# Designing a minibinder against a dioxygenase ferredoxin subunit

The target is the 3-phenylpropionate/trans-cinnamate dioxygenase ferredoxin subunit from Pseudomonadota.

Target sequence: MTAFRFALNSADLPPGKSKAVDLDGQSVLLCNVAGEVFAVENRCTHQGAELEGGRIRNGMIACPLHGVLFDVRTGCGKGPLGRVPLRTFAVQVVDGRIEVAGQSAVETA

Starting binder: PRHFSHLELMDIYLMYVFENADDETFAIMQKKHDELKAEIEGNPGMSEEEAREKMLEFRSMFLEIFPDVDEEELFEKYSQ

This is the structural model for those sequences.
Amino acid sequence: MTAFRFALNSADLPPGKSKAVDLDGQSVLLCNVAGEVFAVENRCTHQGAELEGGRIRNGMIACPLHGVLFDVRTGCGKGPLGRVPLRTFAVQVVDGRIEVAGQSAVETA
Amino acid sequence: PRHFSHLELMDIYLMYVFENADDETFAIMQKKHDELKAEIEGNPGMSEEEAREKMLEFRSMFLEIFPDVDEEELFEKYSQ
């Protein structure tokens, strides 16, 4: 079973936008795709650029540095530079709170 | 020189559409890309010629949108 932890108020993540949050030292990018929220690691697997600020279109985010596309739902990359997928995290929204799974109490210490 | 698979070529075209087309065009091309990819991946017995024909179908749609694109430059951009 995976513990969900508060990440962001849903009011701070409107449709089509992304927001990076720090969850116990992990930078996690929250993406709102047409009202559904997904979470991926906030680093492009090509050369480690942050993905926050990358354009999002129809569930794909482009890395701002080289334009590598990743599917925010699955973490899967496109093309020869996107062979290594992004880590994904489970997400739920409860009473306007976006919560993310994959954090442990040990990592917060 | 690096040779791209048919699926990689289709991905490169889709990345260019993402950067250079409007939302409606990208959505149409993404849908077609995903359909052709599923046809190729869903048929492990598919011949190389058949897979190439599907990639060329996608390329044809791409070139209707971007008839002046320099494909050699495009492929070079996405090689490492």
């Amino acid at each position: 079973m995976t513990a969900f932890r508060f990440a962001l108020n849903s009011a701070d993540l409107p449709p089509g936008k992304s927001k990076a949050v720090d969850l116990d030292g992990q930078s996690v990018l929250l993406c709102n795709v047409a009202g559904e929220v997904f979470a991926v690691e906030n680093r492009c697997t090509h050369q480690g650029a942050e993905l926050e600020g990358g354009r999002i279109r129809n569930g794909m985010i482009a890395c701002p540095l080289h334009g590598v596309l990743f599917d925010v739902r699955t973490g899967c990359g496109k093309g020869p530079l996107g062979r290594v997928p992004l880590r994904t995290f489970a997400v739920q929204v409860v009473d306007g709170r976006i919560e993310v799974a994959g954090q442990s109490a040990v990592e917060t210490a | 020189p690096r040779h791209f698979s048919h699926l990689e070529l289709m991905d490169i075209y889709l990345m260019y559409v993402f950067e250079n087309a409007d939302d409606e065009t990208f959505a149409i091309m993404q849908k077609k890309h995903d359909e052709l990819k599923a046809e190729i991946e869903g048929n492990p017995g598919m011949s190389e010629e058949e897979a190439r024909e599907k990639m060329l179908e996608f390329r044809s749609m791409f070139l209707e949108i971007f008839p002046d694109v320099d494909e050699e430059e495009l492929f070079e951009k996405y090689s490492q």

All structures and binding outcomes here are computed predictions, not measurements.

## Variant 1

**Problem.** Are the binder substitutions D11E (helix 1) and I65V (helix 3) an upgrade over the starting design?

**Solution.** Yes, a predicted upgrade, and this becomes the current lead. Asp11 touches target Lys78 and hydrogen-bonds to the Gly79 backbone. The longer Glu11 lies along Gly79, Pro80 and Leu81, bonding to the Leu81 backbone instead. Position 65 makes no steady contact, so the added reach is the likelier cause.

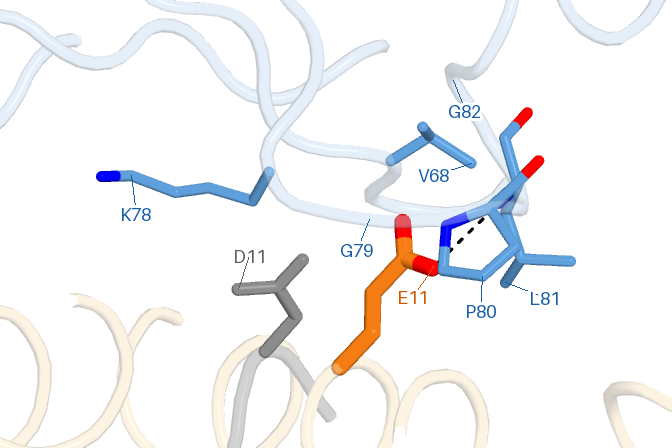
D11E near target Gly79, Pro80 and Leu81, with the old side chain gray, the new one orange and target residues blue. These views use one predicted model apiece and draw its polar contacts as dashes; the discussion ignores those that don't recur across predictions.

## Variant 2

**Problem.** With E19Q (helix 1) and Q30E (helix 2), would binding be weaker than the current lead's, or stronger?

**Solution.** Stronger, the prediction says, and both are kept. Glu19 only grazes target Arg55, whereas Gln19 forms a backbone hydrogen bond with it. Position 30 gives up target Asn58 and Met60, but its new negative charge makes a salt bridge with Lys78. Either change could be responsible.

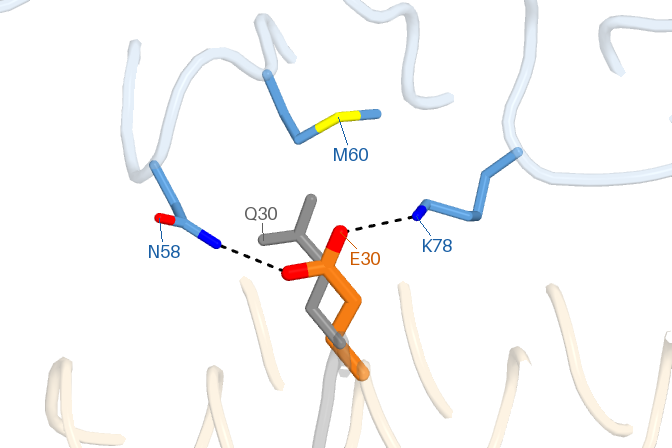
Q30E beside target Asn58, Met60 and Lys78.

## Variant 3

**Problem.** What do F18W (helix 1) and F26W (helix 2) do to the strength of the complex?

**Solution.** They weaken it greatly in the model. Trp18 keeps phenylalanine's contacts with target Arg55, Ile56, Arg57, Met60, Ala62 and Leu69. Trp26, however, loses Leu69 and hardly reaches Arg57 or Asn58, while binder Leu7 and Leu14 lose their contacts. The looser fit may explain the drop.

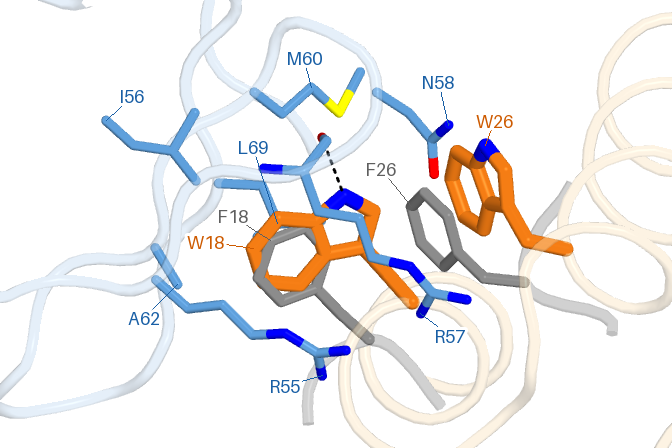
F18W and F26W near target Arg57, Met60 and Leu69.

## Variant 4

**Problem.** How is binding affected by L7Y and E8P in helix 1?

**Solution.** Very negatively, by prediction. Both original residues rest against target Pro80, and the variant has no reliable placement. Proline lacks the backbone NH that helices use, so it may distort this stretch, though tyrosine could also contribute.

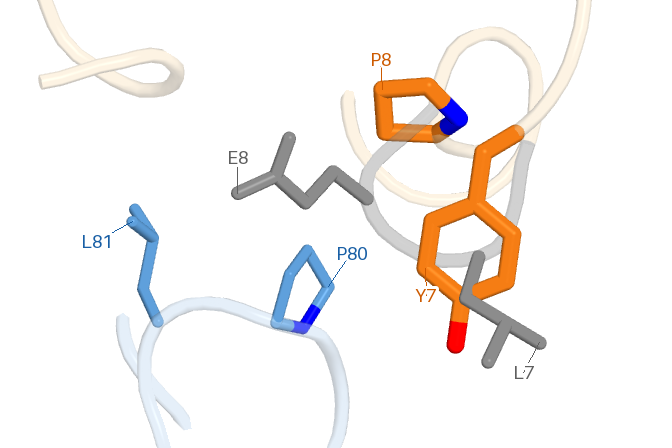
L7Y and E8P beside target Pro80 and Leu81.

## Variant 5

**Problem.** Should V17I (helix 1) and F26H go into affinity maturation?

**Solution.** No; they are predicted to undermine binding. Either residue at 17 merely brushes target Arg57. Phe26 touches Arg57, Asn58 and Leu69, but the smaller, more polar histidine keeps only Arg57, suggesting a loss of useful hydrophobic cover.

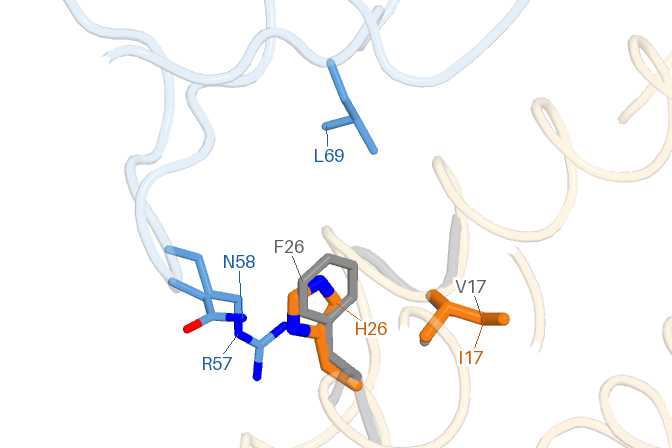
F26H and V17I near target Arg57, Asn58 and Leu69.

## Variant 6

**Problem.** Are L7F and L14R, both in helix 1, an upgrade over the current lead?

**Solution.** No, a large predicted downgrade, with no dependable bound structure. In the lead, Leu7 meets target Pro80, and Leu14 meets Leu69 and Lys78. Arginine plausibly suits neither a hydrophobic neighbor nor a positive one, but its effect is not isolated.

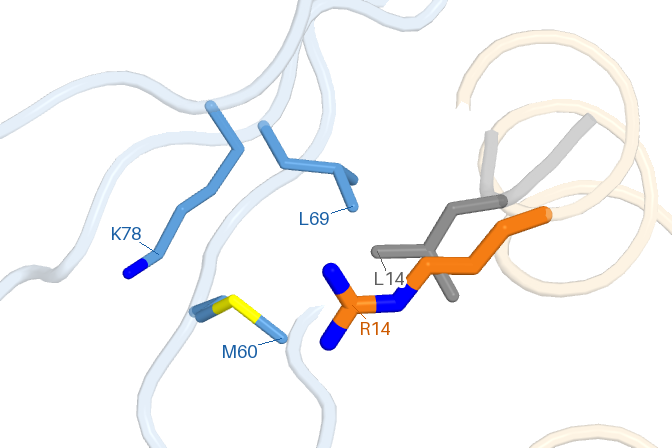
L14R near target Met60, Leu69 and Lys78.

## Variant 7

**Problem.** Would F26D with Y78N (helix 4) bind more weakly or more strongly?

**Solution.** Much more weakly, the model suggests, and its placement is uncertain. The lead's Phe26 covers target Arg57, Asn58 and Leu69, while its Tyr78 touches His66 and Leu81 and hydrogen-bonds to the His66 backbone. Small polar residues probably cannot replace that aromatic surface.

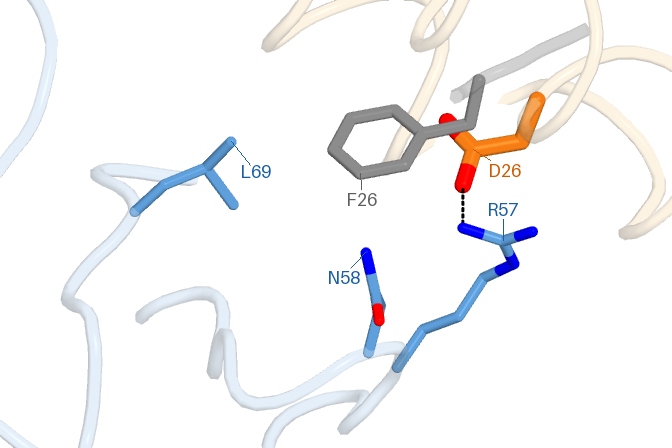
F26D near target Arg57, Asn58 and Leu69.

## Variant 8

**Problem.** What do L7Y and E30H do to the complex?

**Solution.** They sharply weaken predicted binding. Tyr7 loses target Pro80, and His30 trades the Lys78 salt bridge for Asn58 and Met60. Binder Glu11 also lets go of Leu81. Any of these losses could matter.

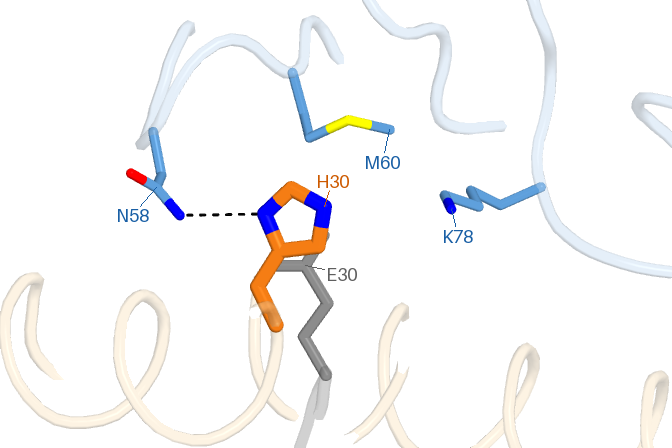
E30H beside target Asn58, Met60 and Lys78.

## Variant 9

**Problem.** How is binding affected by F26W and E35K, both in helix 2?

**Solution.** Positively, by prediction, making this the current lead. Trp26 drops target Asn58 but holds Arg57 and Leu69, unlike in variant 3, and binder Lys37 now touches target Lys78. Position 35 makes no steady contact. The broader ring may help here, though the contacts do not clearly explain the gain.

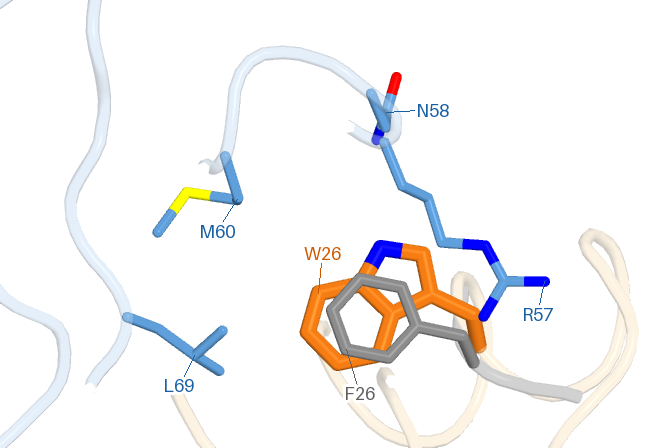
F26W near target Arg57, Asn58, Met60 and Leu69.

## Variant 10

**Problem.** Should F18W and K37Q (helix 2) go into affinity maturation?

**Solution.** They are optional; predicted binding is about the same, and the lead stays. Trp18 fills phenylalanine's site, and Gln37 hydrogen-bonds to the target's Lys78 backbone, but Trp26 loses Arg57 and Leu69. Gains and losses may cancel. Both tryptophans are present, so their pairing alone cannot explain variant 3.

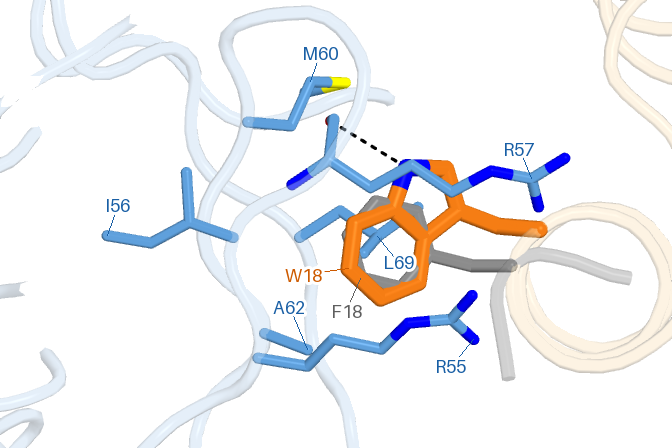
F18W against target Arg55, Arg57, Met60 and Leu69.

## Variant 11

**Problem.** Are A21M, in the loop after helix 1, and Y78W an upgrade?

**Solution.** No, a predicted downgrade. Met21 keeps alanine's backbone bond to target Arg57 and adds nothing. Trp78 touches target His46, His66, Val68 and Leu81 but loses tyrosine's hydrogen bond to the His66 backbone, which may be worth more than the extra packing.

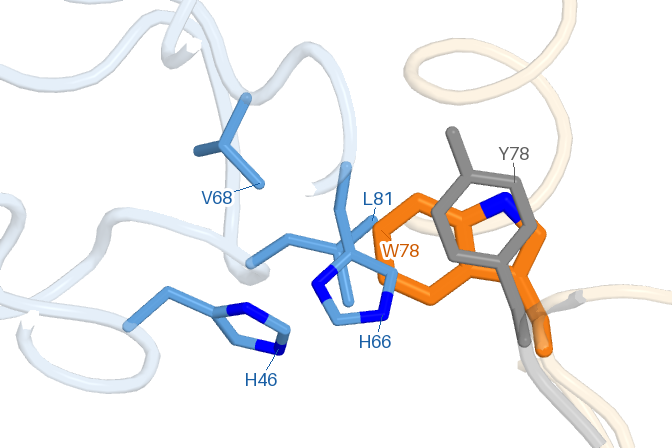
Y78W among target His46, His66, Val68 and Leu81.

## Variant 12

**Problem.** Would M15L (helix 1) with Y78W bind more weakly or more strongly?

**Solution.** Much more weakly, by prediction. Trp78 again loses the hydrogen bond. Leu15 retains target Gly67, Val68 and Leu69 but misses Leu81. The steeper drop than in variant 11 suggests that methionine's flexible reach matters.

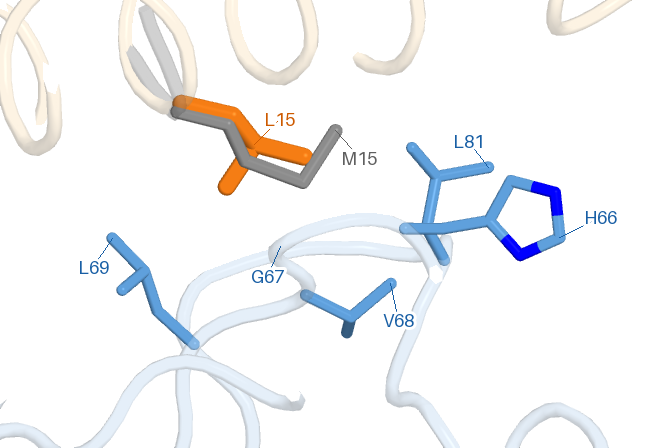
M15L near target Gly67, Val68, Leu69 and Leu81.

## Variant 13

**Problem.** What do Q19Y and K37T do to the complex?

**Solution.** They weaken it in the model. Tyr19 keeps the backbone bond to target Arg55 and adds packing on Arg55 and Ala62, while the short Thr37 loses target Lys78. That loss may contribute, or the ring may be unhelpful.

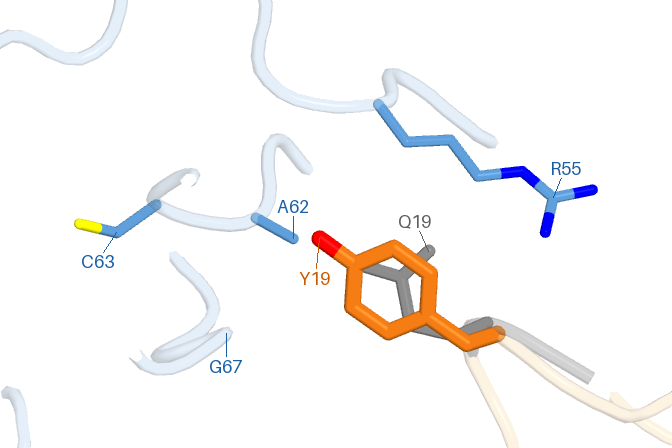
Q19Y beside target Arg55 and Ala62.

## Variant 14

**Problem.** How is binding affected by E30M and K37E?

**Solution.** Negatively, by prediction. Met30 still touches target Lys78 but cannot form a salt bridge. Glu37 scarcely reaches Lys78, and binder His33 loses it too. The negative charge appears better placed at 30.

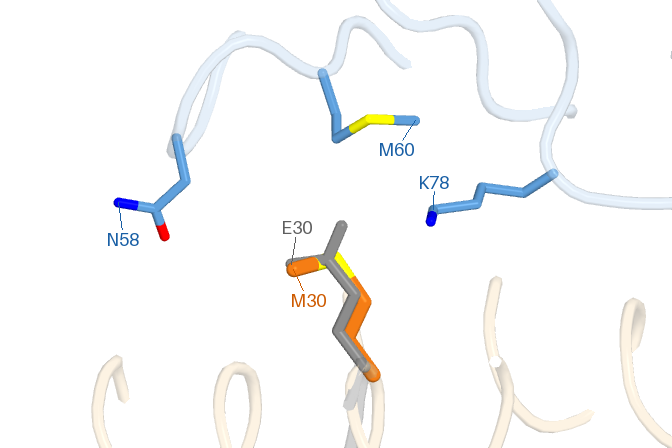
E30M beside target Asn58, Met60 and Lys78.

## Variant 15

**Problem.** Should Q19E and E30F go into affinity maturation?

**Solution.** No; they are predicted to undermine binding severely. Glu19 loses the backbone bond to target Arg55, and Phe30 leaves Lys78 for Asn58 and Met60. Both interactions gained in variant 2 disappear, which supports their joint value.

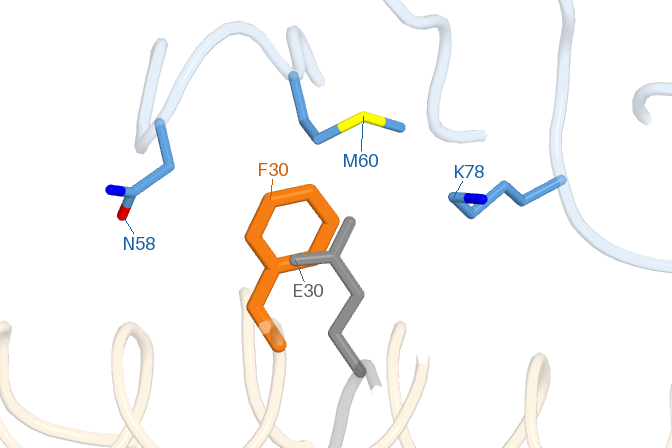
E30F beside target Asn58, Met60 and Lys78.

## Variant 16

**Problem.** Are E11Y and W26Q an upgrade over the current lead?

**Solution.** No, a large predicted downgrade, without a trustworthy binding position. The pair removes the glutamate that bonds to target Leu81 and the ring that covers Arg57 and Leu69. Either loss could unsettle the complex.

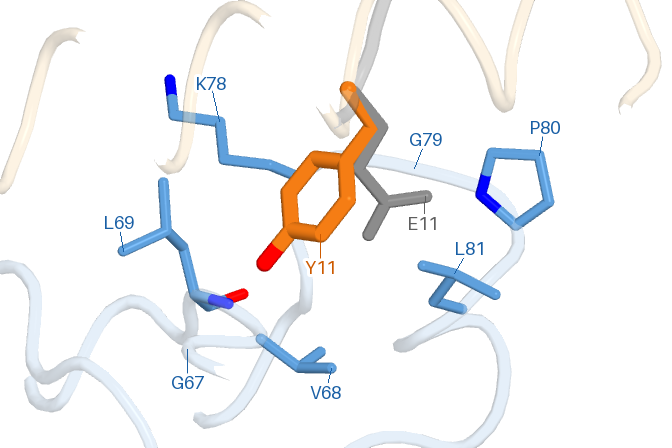
E11Y, laid onto the earlier design's pose, near target Gly79, Pro80 and Leu81.

## Variant 17

**Problem.** Would Q19Y with K37Q bind more weakly or more strongly?

**Solution.** More weakly, the prediction says. Tyr19 again packs against target Arg55 and Ala62, and Gln37 bonds to the Lys78 backbone, but binder Met15 loses Leu81. Since K37Q is tolerated in variant 10 and both Tyr19 variants fall behind, tyrosine is the likelier liability, though the contacts do not show why.

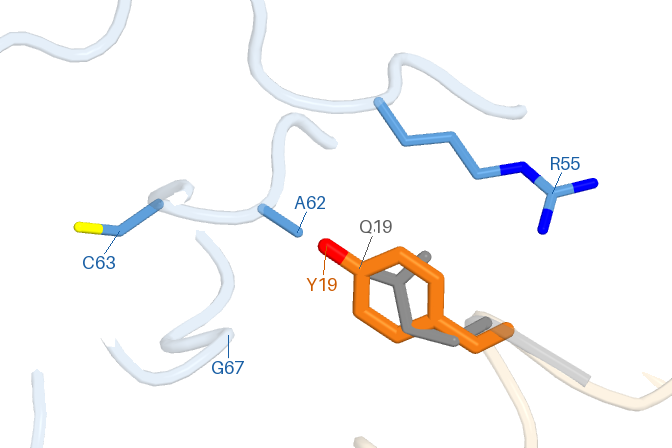
Q19Y near target Arg55, Ala62, Cys63 and Gly67.

## What this target wants

The best design is variant 9, carrying D11E, E19Q, F26W, Q30E, E35K and I65V. It is predicted to bind far better than the start, with a confidently modelled interface.

Final binder: PRHFSHLELMEIYLMYVFQNADDETWAIMEKKHDKLKAEIEGNPGMSEEEAREKMLEFRSMFLEVFPDVDEEELFEKYSQ

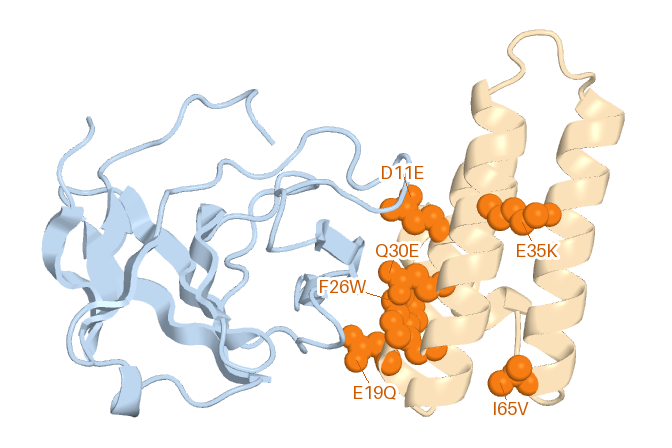
The final complex, with the target pale blue, the binder pale orange and side chains that differ from the start as orange spheres.

Because substitutions come in pairs, individual preferences remain inferences. The predictions favor a hydrophobic center around target Leu69, supplied by binder Leu14, Met15 and large aromatic rings at 18 and 26. Beside it, Leu7 and Glu8 rest on target Pro80.

They also favor well-placed polar partners. Binder Glu11 bonds to the target's Leu81 backbone, Tyr78 to the His66 backbone, and Gln19 through its own backbone to Arg55. Acidic residues meet the target's positive charges: Asp23 pairs with Arg57, and Glu30 and Asp34 with Lys78.

The predictions discourage small or polar residues at 26, removing the charge at 30, aromatic rings at 7 or 11, proline at 8, arginine at 14 and leucine at 15. Extra bulk, as with Tyr19 or Trp78, adds contacts without improving predicted binding.